Student: A tyrosine sits in a loop of this target, a putative coagulation factor 5/8 type-like protein from Kamptonema. How does a minibinder approach it?

The target is: MSLDHDFLLLPEGKVNYTDYAKYFRRSCDLNSSRLIIDYDLISYLNDTLKWVPTLNPANPKDNLKEWQGYGLNLYGPTIINKQGAEVFHHVVWSWAQLFSKAPAKLQLTGSWMSDIDDEGVESEPYYEQLEFDRDMVVNNLITLATYADKTCSGDFFILHLGI

The starting binder is: MTKKEILRIFKEKVRENDLPPQEEREKIIFDNFDPKELKSFLKFSKEELKNFLGPGGDEKSVEEFLKKLKKKLGLK

The two are predicted to dock like this:
Amino acid sequence: MSLDHDFLLLPEGKVNYTDYAKYFRRSCDLNSSRLIIDYDLISYLNDTLKWVPTLNPANPKDNLKEWQGYGLNLYGPTIINKQGAEVFHHVVWSWAQLFSKAPAKLQLTGSWMSDIDDEGVESEPYYEQLEFDRDMVVNNLITLATYADKTCSGDFFILHLGI
Amino acid sequence: MTKKEILRIFKEKVRENDLPPQEEREKIIFDNFDPKELKSFLKFSKEELKNFLGPGGDEKSVEEFLKKLKKKLGLK
């Protein structure tokens, strides 16, 4: 029902990138290194998340290097490994430090929105207004930074599932 | 209908045990969404559609999806 992004920290070499479905839908609920972040927050950060080198394991290409891209997938899996971990750390850590200075009710301007009525007429557009618990947002971003630190060593990778 | 509402409907239509491959996502959209729901996909940018249609999506796939969508809606 809710729109969320899931992040798992998994051991590099012991988990095959193409086995992602096993770790998201069926076994992820038992993994203590799983973090769930609201869709709207990830969307707010997205322009900066596009700086992160990532791998697309559901890409039908012949070899792993052709899986390379940038940023997180809206739907489906994304891998952040040692190659992208430093950039991912900088992005999420920097946002955590910035948001730590915000009021306890973190208010952000979200996406440009409009509705279409039954006759196909588009409503007057508006910006969605978002509200989060500042401490929860900061703590979640620091946790992601911790995942990124462990990934920088090459011992782990981060498996992300969009909505 | 907003972008988020259409994404929630899509998430509800995907079975928990299945992560549909890119080529099946287009089929799921056309098979399970009515015209009002389909119209809301026009609010997505080309970049957003590429990201949504799949991690291996390409610009050709997005262009083909948009052509089919506009044809189904009676546009251009």

Tutor: That tyrosine is target Y75, met by binder F10, V14 and L19. Nearby, binder K4 forms salt bridges with target D40 and E128. All structures and binding effects here come from prediction, with no laboratory measurement behind them.

Student: What do the binder mutations T2N, R15E, E16W and K43Q do?

Tutor: They are predicted to boost binding, and this variant becomes the working design. In helix 1, W16 trades a backbone hydrogen bond to target R25 for packing against target F24, L161 and I163, a hydrophobic patch that plausibly suits tryptophan. N2 adds a hydrogen bond to target D115, Q43 adds one to target S114, and E15 makes no lasting contact. No single mutation can take the credit.

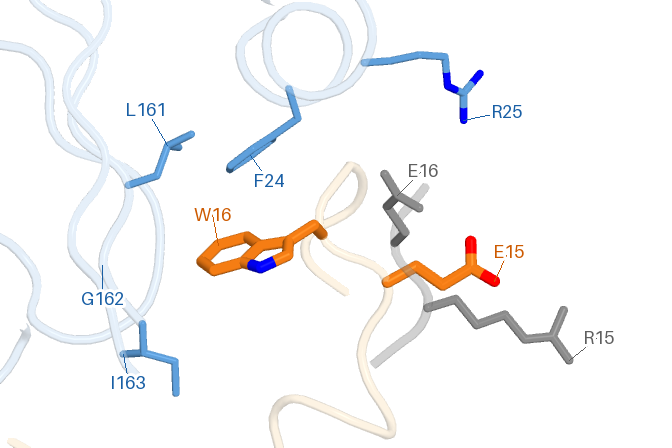
E16W and R15E near target F24, R25, L161 and I163, with old side chains gray, new ones orange and target residues blue. Dashes in these pictures mark polar contacts in a single prediction; only those that persist from model to model count as bonds in the text.

Student: What about K11W, N17W and P55S?

Tutor: That variant ranks lower. W17 reaches target F24, and loop residue S55 hydrogen-bonds to target N59 through its backbone. But W11, in helix 1, loses lysine's hydrogen bond to the target S2 backbone, and binder F10 and L19 leave target Y75, perhaps outweighing the gains.

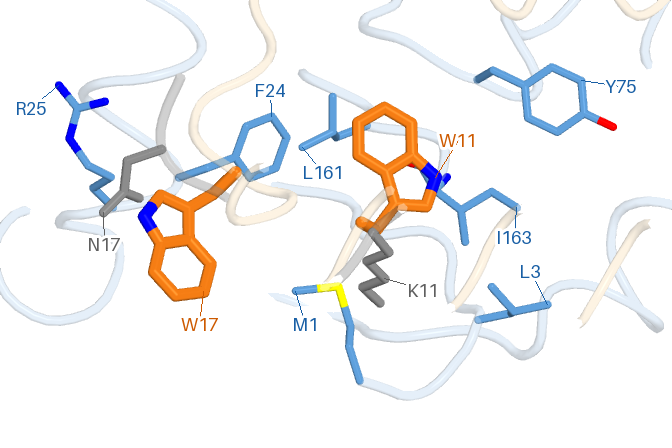
K11W and N17W near target M1, F24, R25 and I163.

Student: And Q22D with S40Q?

Tutor: Predicted binding is essentially unchanged, so neither is kept. Q40, in helix 3, reaches the target S114 backbone and lies against I116, while D22 only grazes target N59. Binder N2 loses its bond to target D115, so gains and losses may cancel.

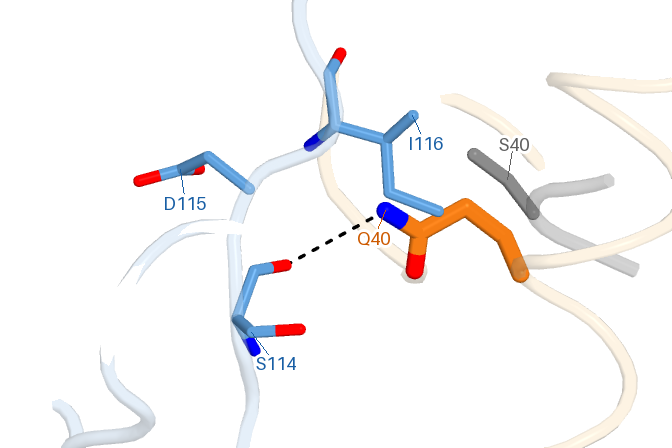
S40Q beside target S114, D115 and I116.

Student: How do R8P, E12P, V14T and L19F fare?

Tutor: They are predicted to diminish binding sharply. The variant has no reliable placement, so its contacts cannot be read. Proline lacks the backbone NH a helix needs, and two in helix 1 probably disrupt the segment that meets target M1, L3 and Y75.

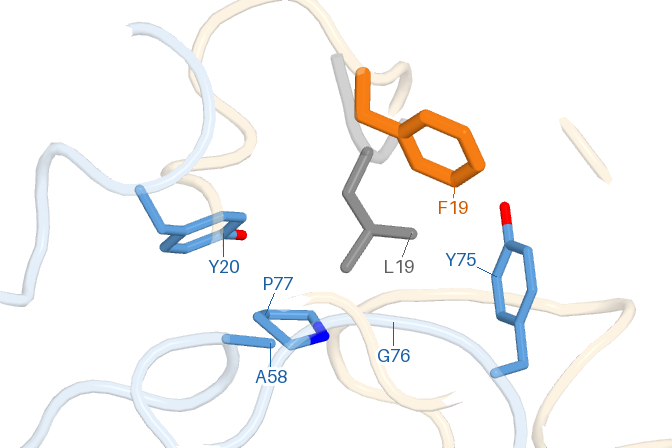
L19F near target Y20, Y75 and P77, with the variant overlaid on the earlier design's pose.

Student: What happens with K4Q, V14P, E48D and P55I?

Tutor: The variant ranks far lower, and its position on the target is uncertain. Neutral glutamine cannot replace K4's salt bridges to target D40 and E128, and P14 puts a proline in helix 1. Either could be responsible, as could the other two mutations.

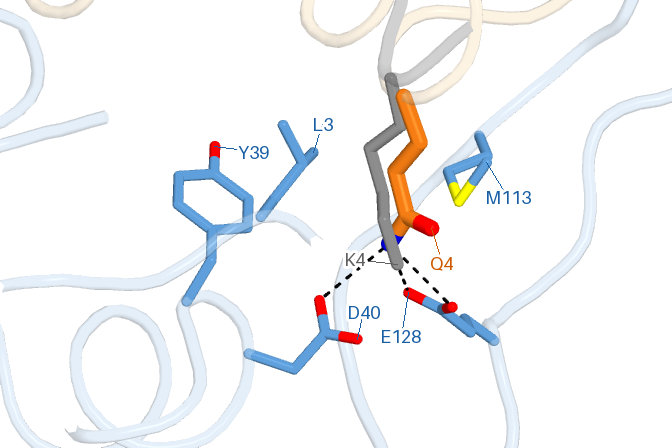
K4Q with target L3, Y39, D40 and E128.

Student: Suppose K11F joins P55S?

Tutor: The pair is predicted to diminish binding. F11 still touches target I163 but gives up M1 and the S2 hydrogen bond, and binder F10 again leaves target Y75. A ring may suit position 11 poorly, though both aromatic variants also carry P55S.

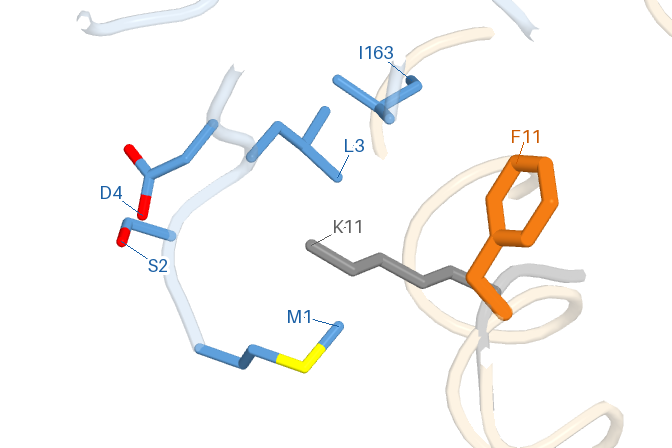
K11F near target M1, S2 and I163.

Student: What of M1Y, L19Q, S40P and F52Y?

Tutor: This set ranks lower. In the loop after helix 1, polar Q19 keeps target Y75 but loses leucine's contacts with G76 and P77. P40 may distort helix 3, where binder K36 and Q43 lose hydrogen bonds to the target backbone. Y1 retains its backbone bond to target I116, and Y52 adds target I163.

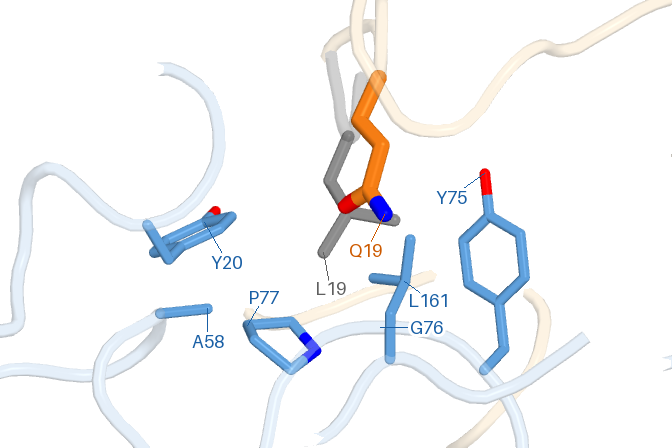
L19Q beside target Y75, G76 and P77.

Student: And K4A, F10Y and W16V?

Tutor: Together they are predicted to diminish binding. All three lose contacts from helix 1: A4 has no salt bridges, Y10 no longer holds target Y75, and V16 leaves the hydrophobic patch and just brushes target R25. Alanine and valine are probably too short to reach the old partners.

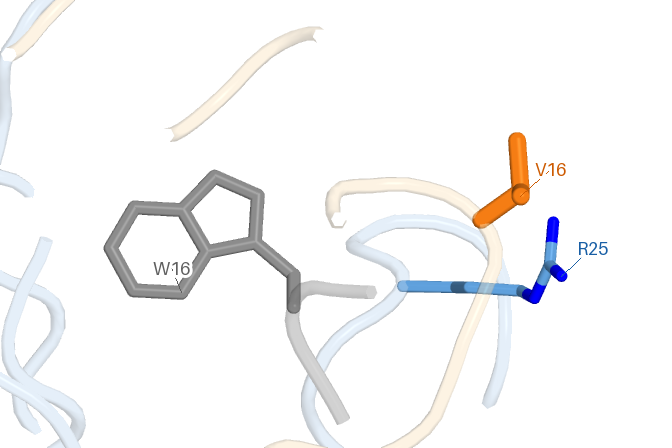
W16V near target R25, with the old binder overlaid on the new pose.

Student: What does S40Q do alongside N51S and F52L?

Tutor: This variant ranks higher and becomes the working design. Q40 again meets target S114 and I116. In helix 4, S51 hydrogen-bonds to the target Y75 backbone and rests on L74, while L52 touches Y75 more lightly than phenylalanine. Smaller side chains may fit this loop better, since S40Q brings no net gain with Q22D, but nothing isolates them.

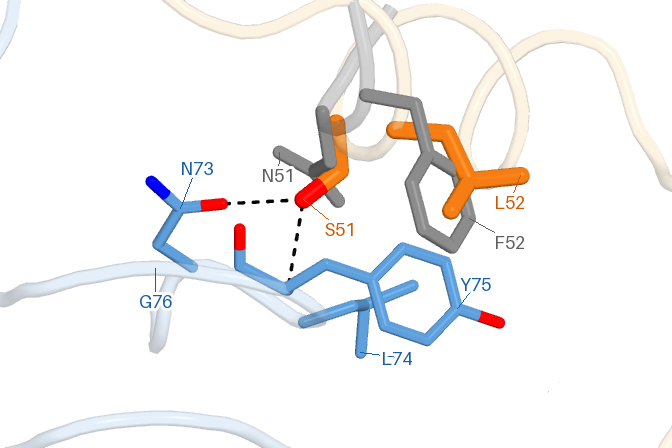
N51S and F52L beside target N73, L74 and Y75.

Student: How about K3H and K36M?

Tutor: They rank lower. H3 settles against target M113 and M36 adds target G120, while binder K4 loses target L3. Methionine removes a helix 3 positive charge beside target D118, which may cost more than the packing returns.

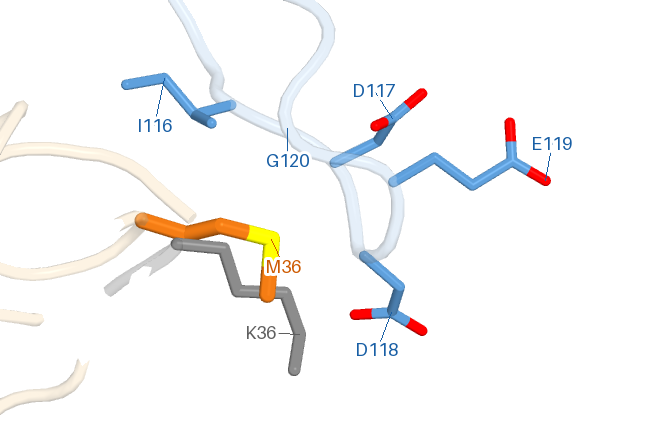
K36M near target D117, D118, E119 and G120.

Student: And K36M paired with K11H?

Tutor: That pairing is predicted to diminish binding too. H11 keeps target I163 but loses M1 and the S2 hydrogen bond. M36 lies along target D118, E119 and G120, an acidic stretch where lysine would seem the better partner.

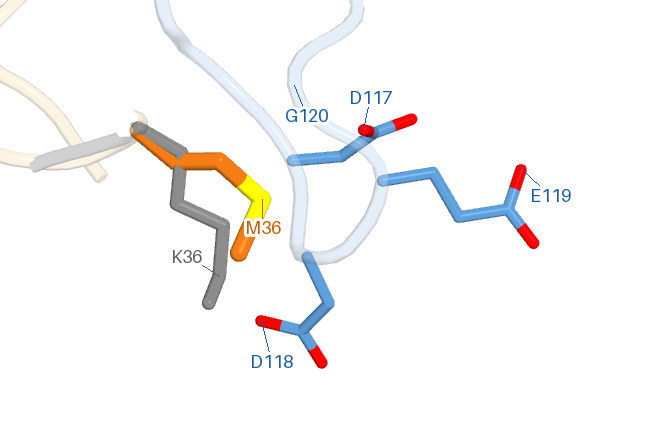
K36M along target D117 through G120.

Student: What follows from K3A, W16I, N17I and L52F?

Tutor: The variant ranks much lower. I16 keeps target Y75 but loses L161 and I163, and I17 leaves target R25. A3 still skims target M113, and F52 moves onto target L74. As with valine, a smaller, β-branched residue at 16 may cover too little surface.

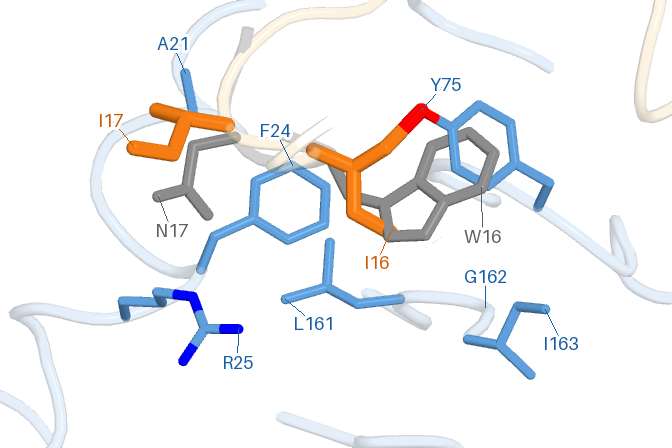
W16I and N17I near target F24, R25, Y75, L161 and I163.

Student: What about K3Q, E5D and Q22D?

Tutor: The ranking holds about level, and the working design stays. Q3 leans on target M113, while positions 5 and 22, in helices 1 and 2, stay clear of the target, which may explain their tolerance.

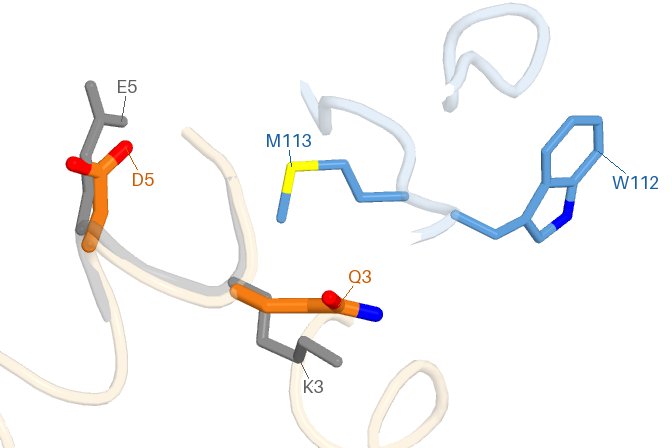
K3Q and E5D with target W112 and M113.

Student: And K39R with Q43K?

Tutor: These helix 3 mutations are predicted to boost binding, and both enter the working design. K43, the starting residue restored, keeps a hydrogen bond to target S114 and turns the one with E122 into a salt bridge. R39 keeps lysine's contacts with target I116 and G120. Charge pairing is a plausible reason, though binder K11 and E15 also gain contacts with target Y75.

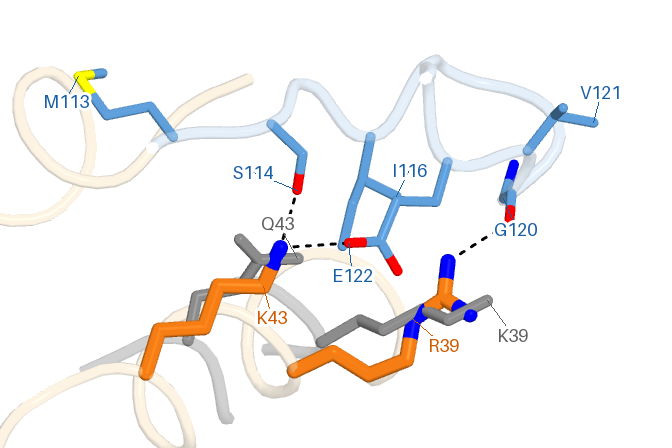
K39R and Q43K near target S114, I116, G120 and E122.

Student: What do K36L, R39K and E47P do?

Tutor: They are predicted to diminish binding. L36 loses target D117 and lacks a charge to complement that acidic loop, while K39 loses the hydrogen bond to the target G120 backbone. P47 stays off the target but could disturb helix 4.

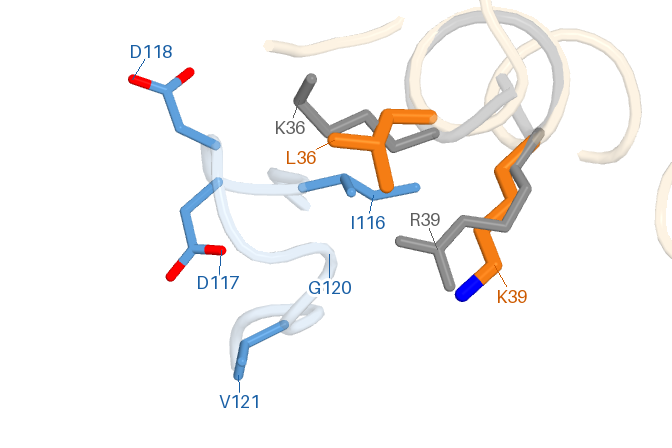
K36L and R39K near target I116, D117, D118 and G120.

Student: And R25L with K27E?

Tutor: This helix 2 variant ranks lower. Binder L25 gains packing on target Y75, yet binder K11 and E15 lose their contacts with it, perhaps because leucine competes for the ring. E27 makes no contact, so any part it plays is unexplained.

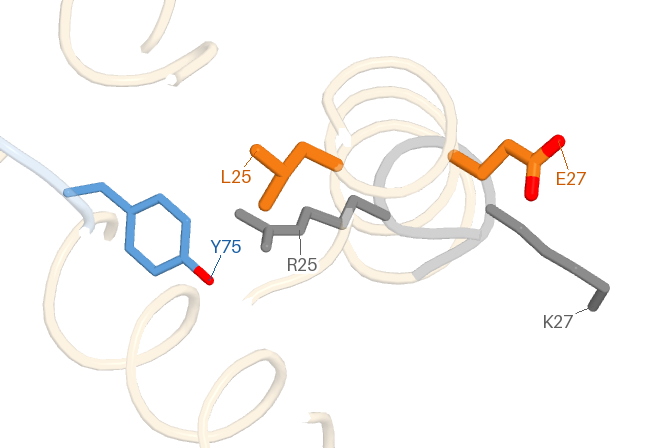
R25L beside target Y75.

Student: Which design is best overall?

Tutor: The one carrying T2N, R15E, E16W, K39R, S40Q, N51S and F52L. It ranks far higher than the start, with a confidently predicted interface.

Its sequence is: MNKKEILRIFKEKVEWNDLPPQEEREKIIFDNFDPKELRQFLKFSKEELKSLLGPGGDEKSVEEFLKKLKKKLGLK

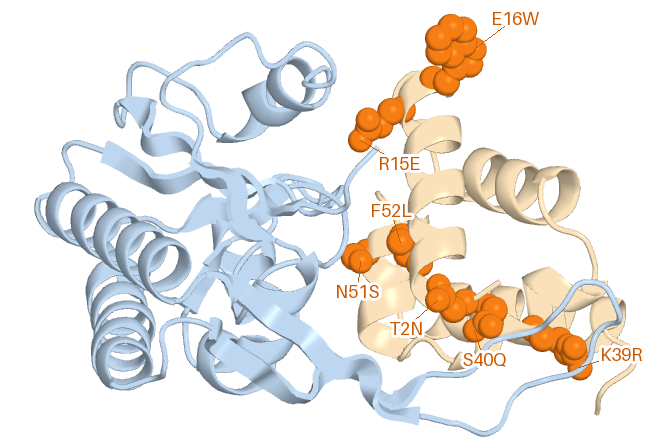
The final complex, with the target pale blue, the binder pale orange and side chains differing from the start as orange spheres.

Student: So what does this target want from a binder?

Tutor: The predictions favor hydrophobic side chains at binder 7, 10, 14, 19 and 52, around target L3, Y39, L74 and Y75, with a small hydrogen-bonding serine at 51. They favor positive charge facing the target's acids: K4 at D40 and E128, K36 by D118, and K43 at E122. Binder R39 and Q40 suit the target backbone around I116, while binder E15 and D18 pair with target R26 and R25.

Lysine at 11 and tryptophan at 16 look worth keeping, although W16 has no steady contact in the final model. The predictions disfavor prolines within helices, rings at 11, smaller residues at 16 and neutral ones at 4 or 36, with the caution that each of these mutations comes with others.